# Fitting a helical minibinder to an archaeal nucleotidyltransferase

The surface covered by this binder is a mostly helical face of an archaeal nucleotidyltransferase, where hydrophobic side chains lie among polar and charged ones. All structures and binding effects described here were predicted by computer, and none was measured in a laboratory.

Target sequence: MTFEEFKNDRMRIDAVVRNFEIVGEATNHLSPDLKARYPNTDWKSIAGFRDTLIHGYFGVDLEILWDIIVNKIPLLQVEIAAIVAHEKGTGK

Starting binder, 90 residues: METIVEFFRRLLKEDPRENIAYNYAEIAKLYLKKRGKKDEGKSEEERRERTLDALEVLLDALEILNRIKKDDDFAEFMEEMIRKQLRRLQ

Predicted structure:
């Protein structure tokens, strides 16, 4: 889907906003020991994604959110999936 | 008496689809709170379990964000994510 389609889809916009908040909240629940085991992962940047919601003065800047979704989220999902697998002892 | 899991399963059936992202987020936040504030006196294994739970919530949120771009039935996808999360709470 295109950015123009996204910005006219209230359900998808709502899901994006709420899941950026969840990303930050979940990252702040991670133990310091876990974060220390994966020093190459930029945990501070991940925790700060919900601050992107604040940078939209008087509202949410959908272009910034879309840029993160297109250019940052896919690789991050792969990276976090690998950490989950390793911590569960199923993958190294 | 209705458990929290039974409550959200009922909402999945009864709430309008436009509330689905809100309902998902409420479940995710409750899941994080369930384990997140009581570190005192907790064993290392309990703290590890809490961290694994938070990692799973993080990964699921990233999956949803990555799925936004797909031109498919997003509401159906979100319903599946709610069901997945509720199974974790059981």
């Amino acid at each position: 889907m295109t950015f123009e389609e996204f910005k006219n889809d209230r359900m998808r916009i709502d899901a994006v906003v709420r899941n950026f908040e969840i990303v930050g909240e979940a990252t702040n629940h991670l133990s310091p020991d876990l974060k220390a085991r994966y020093p190459n992962t930029d945990w501070k940047s991940i925790a700060g994604f919900r601050d992107t919601l604040i940078h939209g003065y008087f509202g949410v800047d959908l272009e910034i959110l879309w840029d993160i979704i297109v250019n940052k989220i896919p690789l991050l999902q792969v990276e976090i999936a690998a950490i989950v697998a390793h911590e569960k002892g199923t993958g190294k | 008496m209705e458990t929290i899991v039974e409550f959200f399963r009922r909402l999945l059936k009864e709430d309008p689809r436009e509330n689905i992202a809100y309902n998902y987020a409420e479940i995710a936040k409750l899941y994080l709170k369930k384990r997140g504030k009581k570190d005192e006196g907790k064993s290392e294994e309990e703290r590890r379990e809490r961290t694994l739970d938070a990692l799973e919530v993080l990964l699921d949120a990233l999956e949803i964000l990555n799925r936004i771009k797909k031109d498919d039935d997003f509401a159906e996808f979100m319903e599946e994510m709610i069901r997945k999360q509720l199974r974790r709470l059981q």

The binder's third helix made most of the contacts, running from target E87 and K88 at one end to target R12 at the other. Helix 2 lay alongside it, and the start of helix 4 met target M11 and A15. Each variant was made from, and compared with, the best design up to that point, called the working design.

## Along helix 3 and its flank

The first variant combined Y22->W in helix 2 with T51->Y early in helix 3, and was predicted to be neutral. Tryptophan rested against target R18 as tyrosine had. Binder Y51 kept its contact with target L34 but traded a hydrogen bond to the target's S31 backbone for bonds to its R37 and E87, perhaps an even exchange. Neither change was kept.

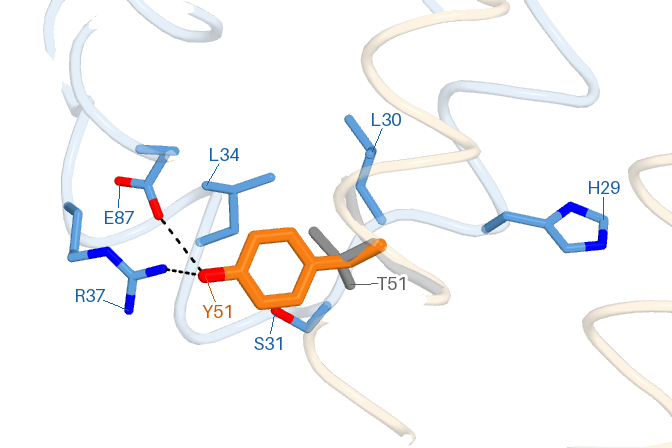
T51->Y near target S31, L34, R37 and E87, with the old side chain in gray, the new one in orange and target residues in blue. Only one of the repeated predictions is pictured each time, with dashes for its possible hydrogen bonds; some don't hold up in repeat predictions, and the text doesn't count them.

With A54->I and A61->S, both in helix 3, the modelled interface improved. Binder A54 had reached only target H29, whereas isoleucine also met A26 and L30, plausibly filling a hydrophobic gap. Serine retained alanine's contacts with target N19 and I22 and added a hydrogen bond to N19, whose amide suits a small polar partner. Either change could have supplied the gain, which came despite the loss of binder T51's hydrogen bond. Both entered the working design.

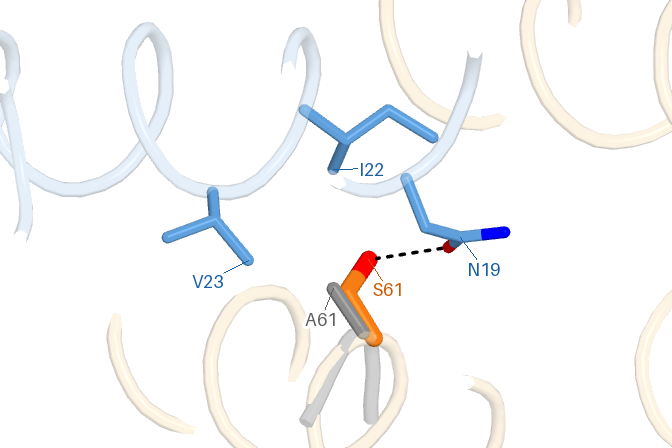
A61->S beside target N19, I22 and V23.

T51->L and I68->A, at opposite ends of helix 3, were predicted to be neutral and were set aside. Leucine shifted the contact from target L34 to L30 and S31. Alanine lost isoleucine's reach to target F6 and V16 but retained the backbone hydrogen bond to R12, suggesting that bulk at binder position 68 was dispensable.

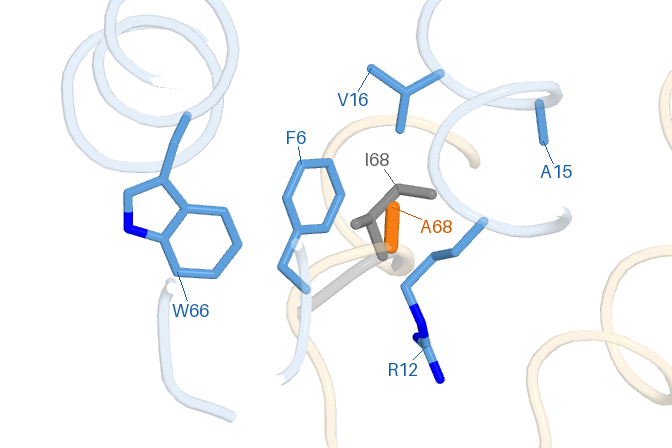
I68->A among target F6, R12 and V16.

When S61->Y and E63->Y were introduced midway along helix 3, the modelled interface deteriorated sharply. Binder Y61 still met target N19 and I22 but lacked serine's hydrogen bond, while Y63 lay against target Q77, which glutamate had only grazed. Binder I20 and Y24 lost their contacts with target M11 and I22, respectively. A large ring at position 61 may have displaced helix 2, although that change was not tested alone.

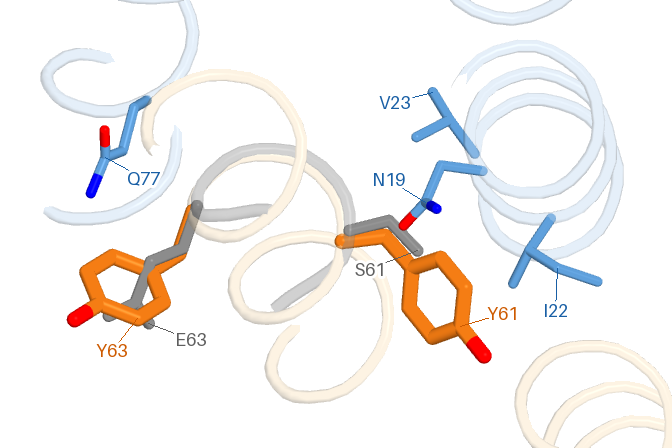
S61->Y and E63->Y with target N19, I22 and Q77.

The neighboring pair I64->D and N66->V was predicted to be strongly deleterious. Binder I64 had rested on target N19, and binder N66 had touched target P74 and hydrogen-bonded to Q77. The variant could not be placed reliably, so its contacts are unknown. Partly burying a carboxylate and removing a hydrogen-bonding amide are both plausible costs.

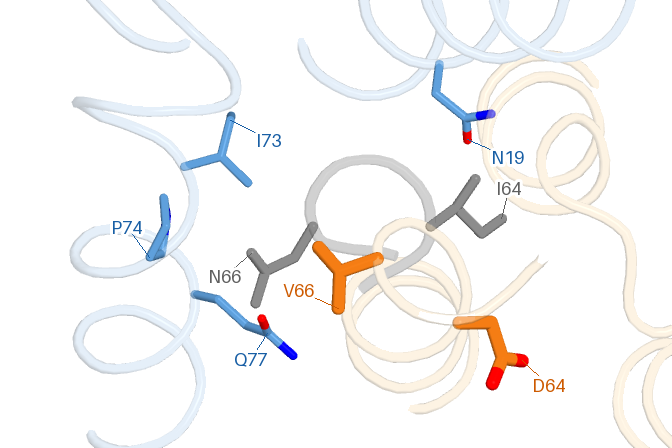
I64->D and N66->V laid onto the earlier design's pose, near target N19, P74 and Q77.

E56->S and E63->L, also in helix 3, left the modelled interface about as good as before and were not adopted. Serine gave up the salt bridge to target K88, while leucine made fuller contact with target Q77. The salt bridge may have contributed little, or gains such as a new hydrogen bond from binder R50 to the target's H29 backbone may have offset its loss.

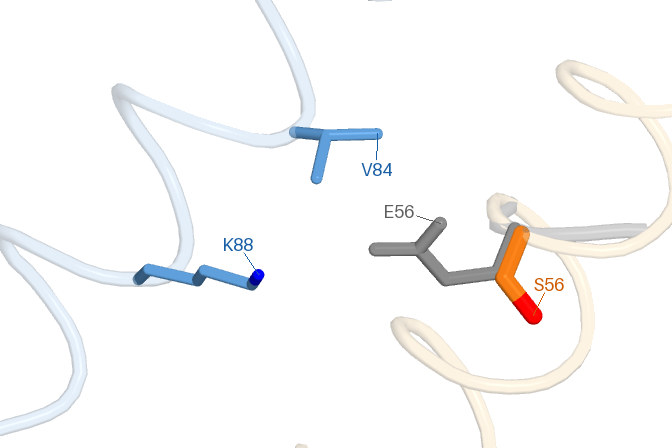
E56->S opposite target V84 and K88.

## The hydrophobic center and the end of helix 3

For L62->Y in the middle of helix 3 and K69->A at its end, the prediction was neutral. Tyrosine kept leucine's contacts with target L76, Q77 and I80 and extended to V23 and I73. Alanine lost target I69 and V70 but retained W66 and the hydrogen bond to M1, which joined two backbones and needed no long side chain. The working design stayed as it was.

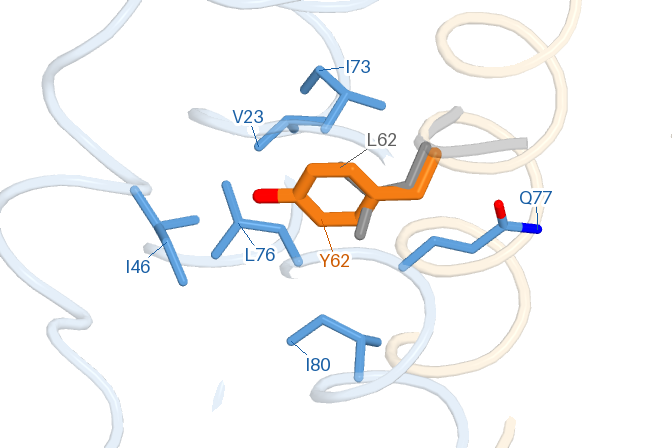
L62->Y among target V23, I73, L76, Q77 and I80.

Pairing I68->E with F74->R in helix 4 made the modelled interface deteriorate severely, leaving no dependable bound arrangement. Binder I68 had covered target F6, R12 and V16, and binder F74 had covered target M11, R12 and A15. Since alanine had been tolerated at position 68, lost bulk there seems an unlikely cause. Charge on this partly hydrophobic patch, or removal of the phenyl ring, is more plausible.

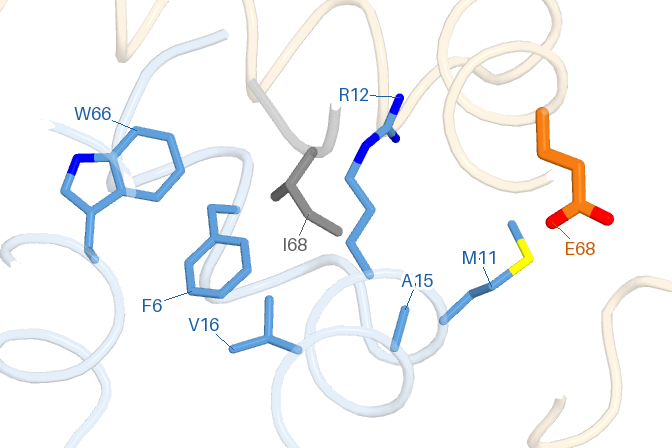
I68->E laid onto the earlier design's pose, near target F6, R12 and V16.

L32->D in helix 2 and L65->K in helix 3 were predicted to be highly deleterious. Binder L32 had lain against target E25 and A26, while binder L65 had nestled among target V16, N19, F20 and I73. No trustworthy placement emerged for the variant. Both changes put charges where leucines had been, and stripping water from those charges was probably costly.

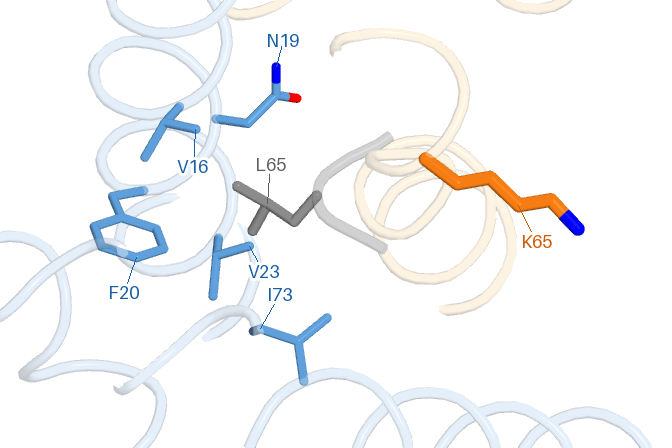
L65->K laid onto the earlier design's pose, among target V16, N19, F20 and I73.

With E44->D and L65->R, both in helix 3, the modelled interface also deteriorated greatly. Neither acid at binder position 44 made lasting contact with the target, which points to arginine as the likelier cause. It left target V16, N19 and F20, lying instead along I69, I73 and P74 and hydrogen-bonding to the I69 backbone. The bond from binder S61 to target N19 disappeared too. The pocket apparently could not accommodate a long, charged side chain.

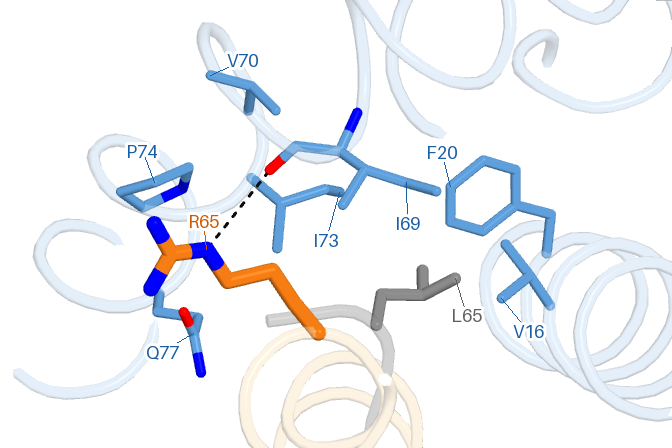
L65->R with target V16, F20, I69, I73 and P74.

The adjacent helix 3 changes E63->A and I64->H were predicted to be strongly deleterious. Alanine only brushed target Q77, as glutamate had, but histidine lost most of isoleucine's contact with target N19. Binder S61 also fitted less closely against N19. Together with the earlier aspartate variant, this suggests that position 64 preferred an aliphatic side chain to a polar one.

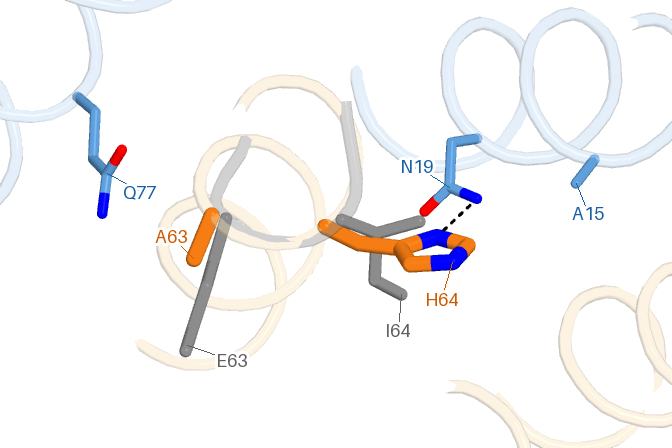
I64->H and E63->A near target A15, N19 and Q77.

## Helix 2 and the neighboring helix 3 contacts

A21->P near the start of helix 2, combined with K69->A, was predicted to be neutral. Proline kept alanine's contacts with target D14 and A15 and added M11. Its ring is often tolerated in the first turn of a helix, where no backbone NH is needed. Binder A69 again lost target I69 and V70 while holding the backbone bond to M1. The pair was not carried forward.

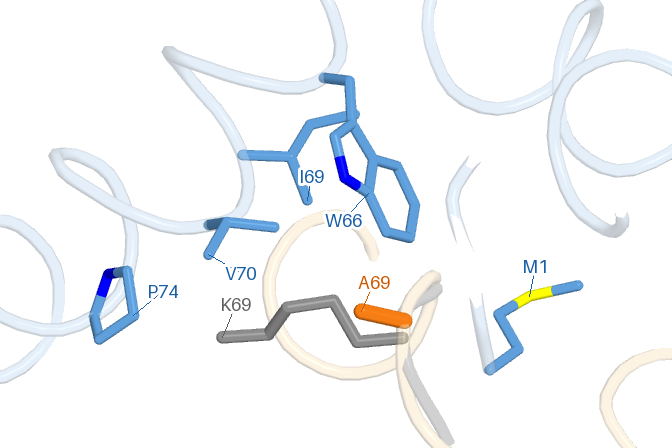
K69->A beside target M1, W66, I69 and V70.

When A21->P was paired with L65->I, the modelled interface improved. Proline again added target M11, and isoleucine met the same target residues as leucine: V16, N19, F20 and I73. Nearby, binder Y24 gained target N19 and binder L62 gained target V23. Isoleucine's different branching may have let the helices settle more snugly, but neither change was tested alone. Both joined the working design.

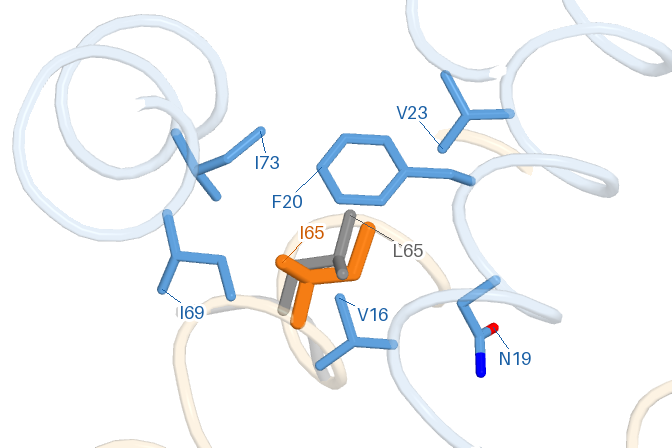
L65->I among target V16, N19, F20 and I73.

E63->K and I68->S in helix 3 made no appreciable difference to the prediction and were not retained. Lysine lay more fully against target Q77 than glutamate had. Serine gave up the hydrophobic contacts with target F6, V16 and I69 and kept only the backbone hydrogen bond to R12, another sign that a small, uncharged residue could serve here.

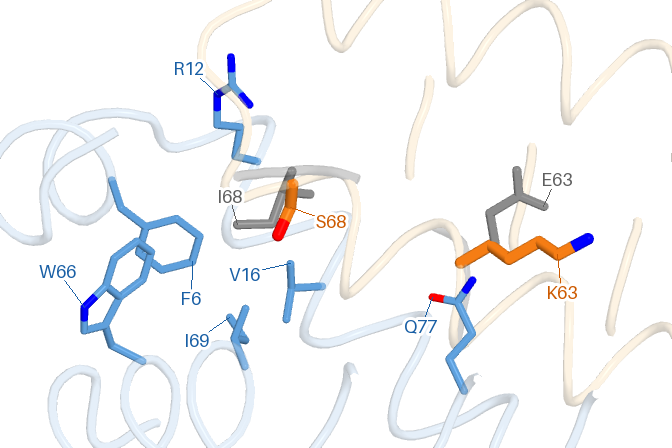
I68->S and E63->K with target F6, R12, V16, I69 and Q77.

K29->F in helix 2 and L52->I in helix 3 were predicted to be neutral. Lysine had only skimmed target E25, whereas phenylalanine spread across E21, I22 and E25. Isoleucine added target E87 to leucine's contact with K88, while binder R48 lost its hydrogen bond to the K88 backbone. Hydrophobic contact with such a charged surface may be worth little, and the pair was left out.

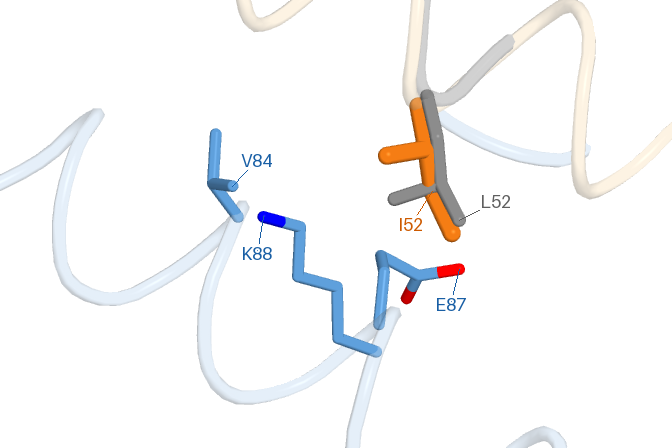
L52->I near target V84, E87 and K88.

With Y22->K in helix 2 accompanying L52->I, the modelled interface held steady, and so did the working design. Lysine lay against target R18 as tyrosine had, despite their like charges. Isoleucine again added target E87, and binder R48 again lost its bond to target K88. A new salt bridge between binder K29 and target E21 brought no evident net gain.

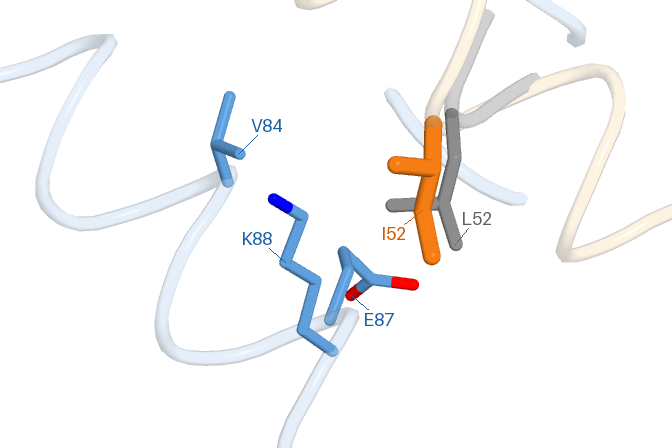
L52->I with target V84, E87 and K88 alongside.

## The interface as a whole

The best design carried A21->P, A54->I, A61->S and L65->I. Its interface was modelled with confidence and was predicted to be better than that of the starting binder.

Final sequence: METIVEFFRRLLKEDPRENIPYNYAEIAKLYLKKRGKKDEGKSEEERRERTLDILEVLLDSLEIINRIKKDDDFAEFMEEMIRKQLRRLQ

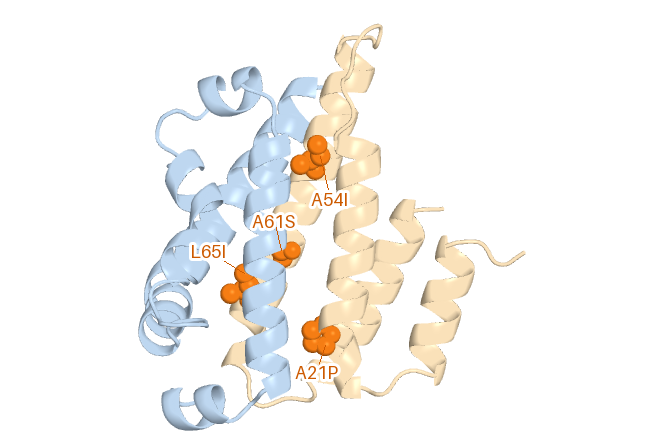
The whole final complex, with the target in pale blue, the binder in pale orange and side chains that differ from the start as orange spheres.

The predictions favor a hydrophobic stripe along binder helix 3, formed by I54, L55, L58, L59, L62 and I65. Within it, they favor isoleucine at position 54 against target A26, H29 and L30, and a branched aliphatic residue at 65 among target V16, F20 and I73. Around target N19, the preferred arrangement is a small hydrogen-bonding residue at binder position 61 and an aliphatic one at 64. Proline at binder position 21 suits the edge near target M11. Because changes came in pairs, these individual preferences remain inferences.

Binder positions 22, 29, 51, 52, 56, 63 and 69 appear more permissive, while 62 accepted tyrosine and 68 accepted small, uncharged residues. The predictions favor keeping binder L32 and F74 hydrophobic, and avoiding a bulky ring at 61, polar replacements at 64, glutamate at 68 and, most consistently, a positive charge at 65.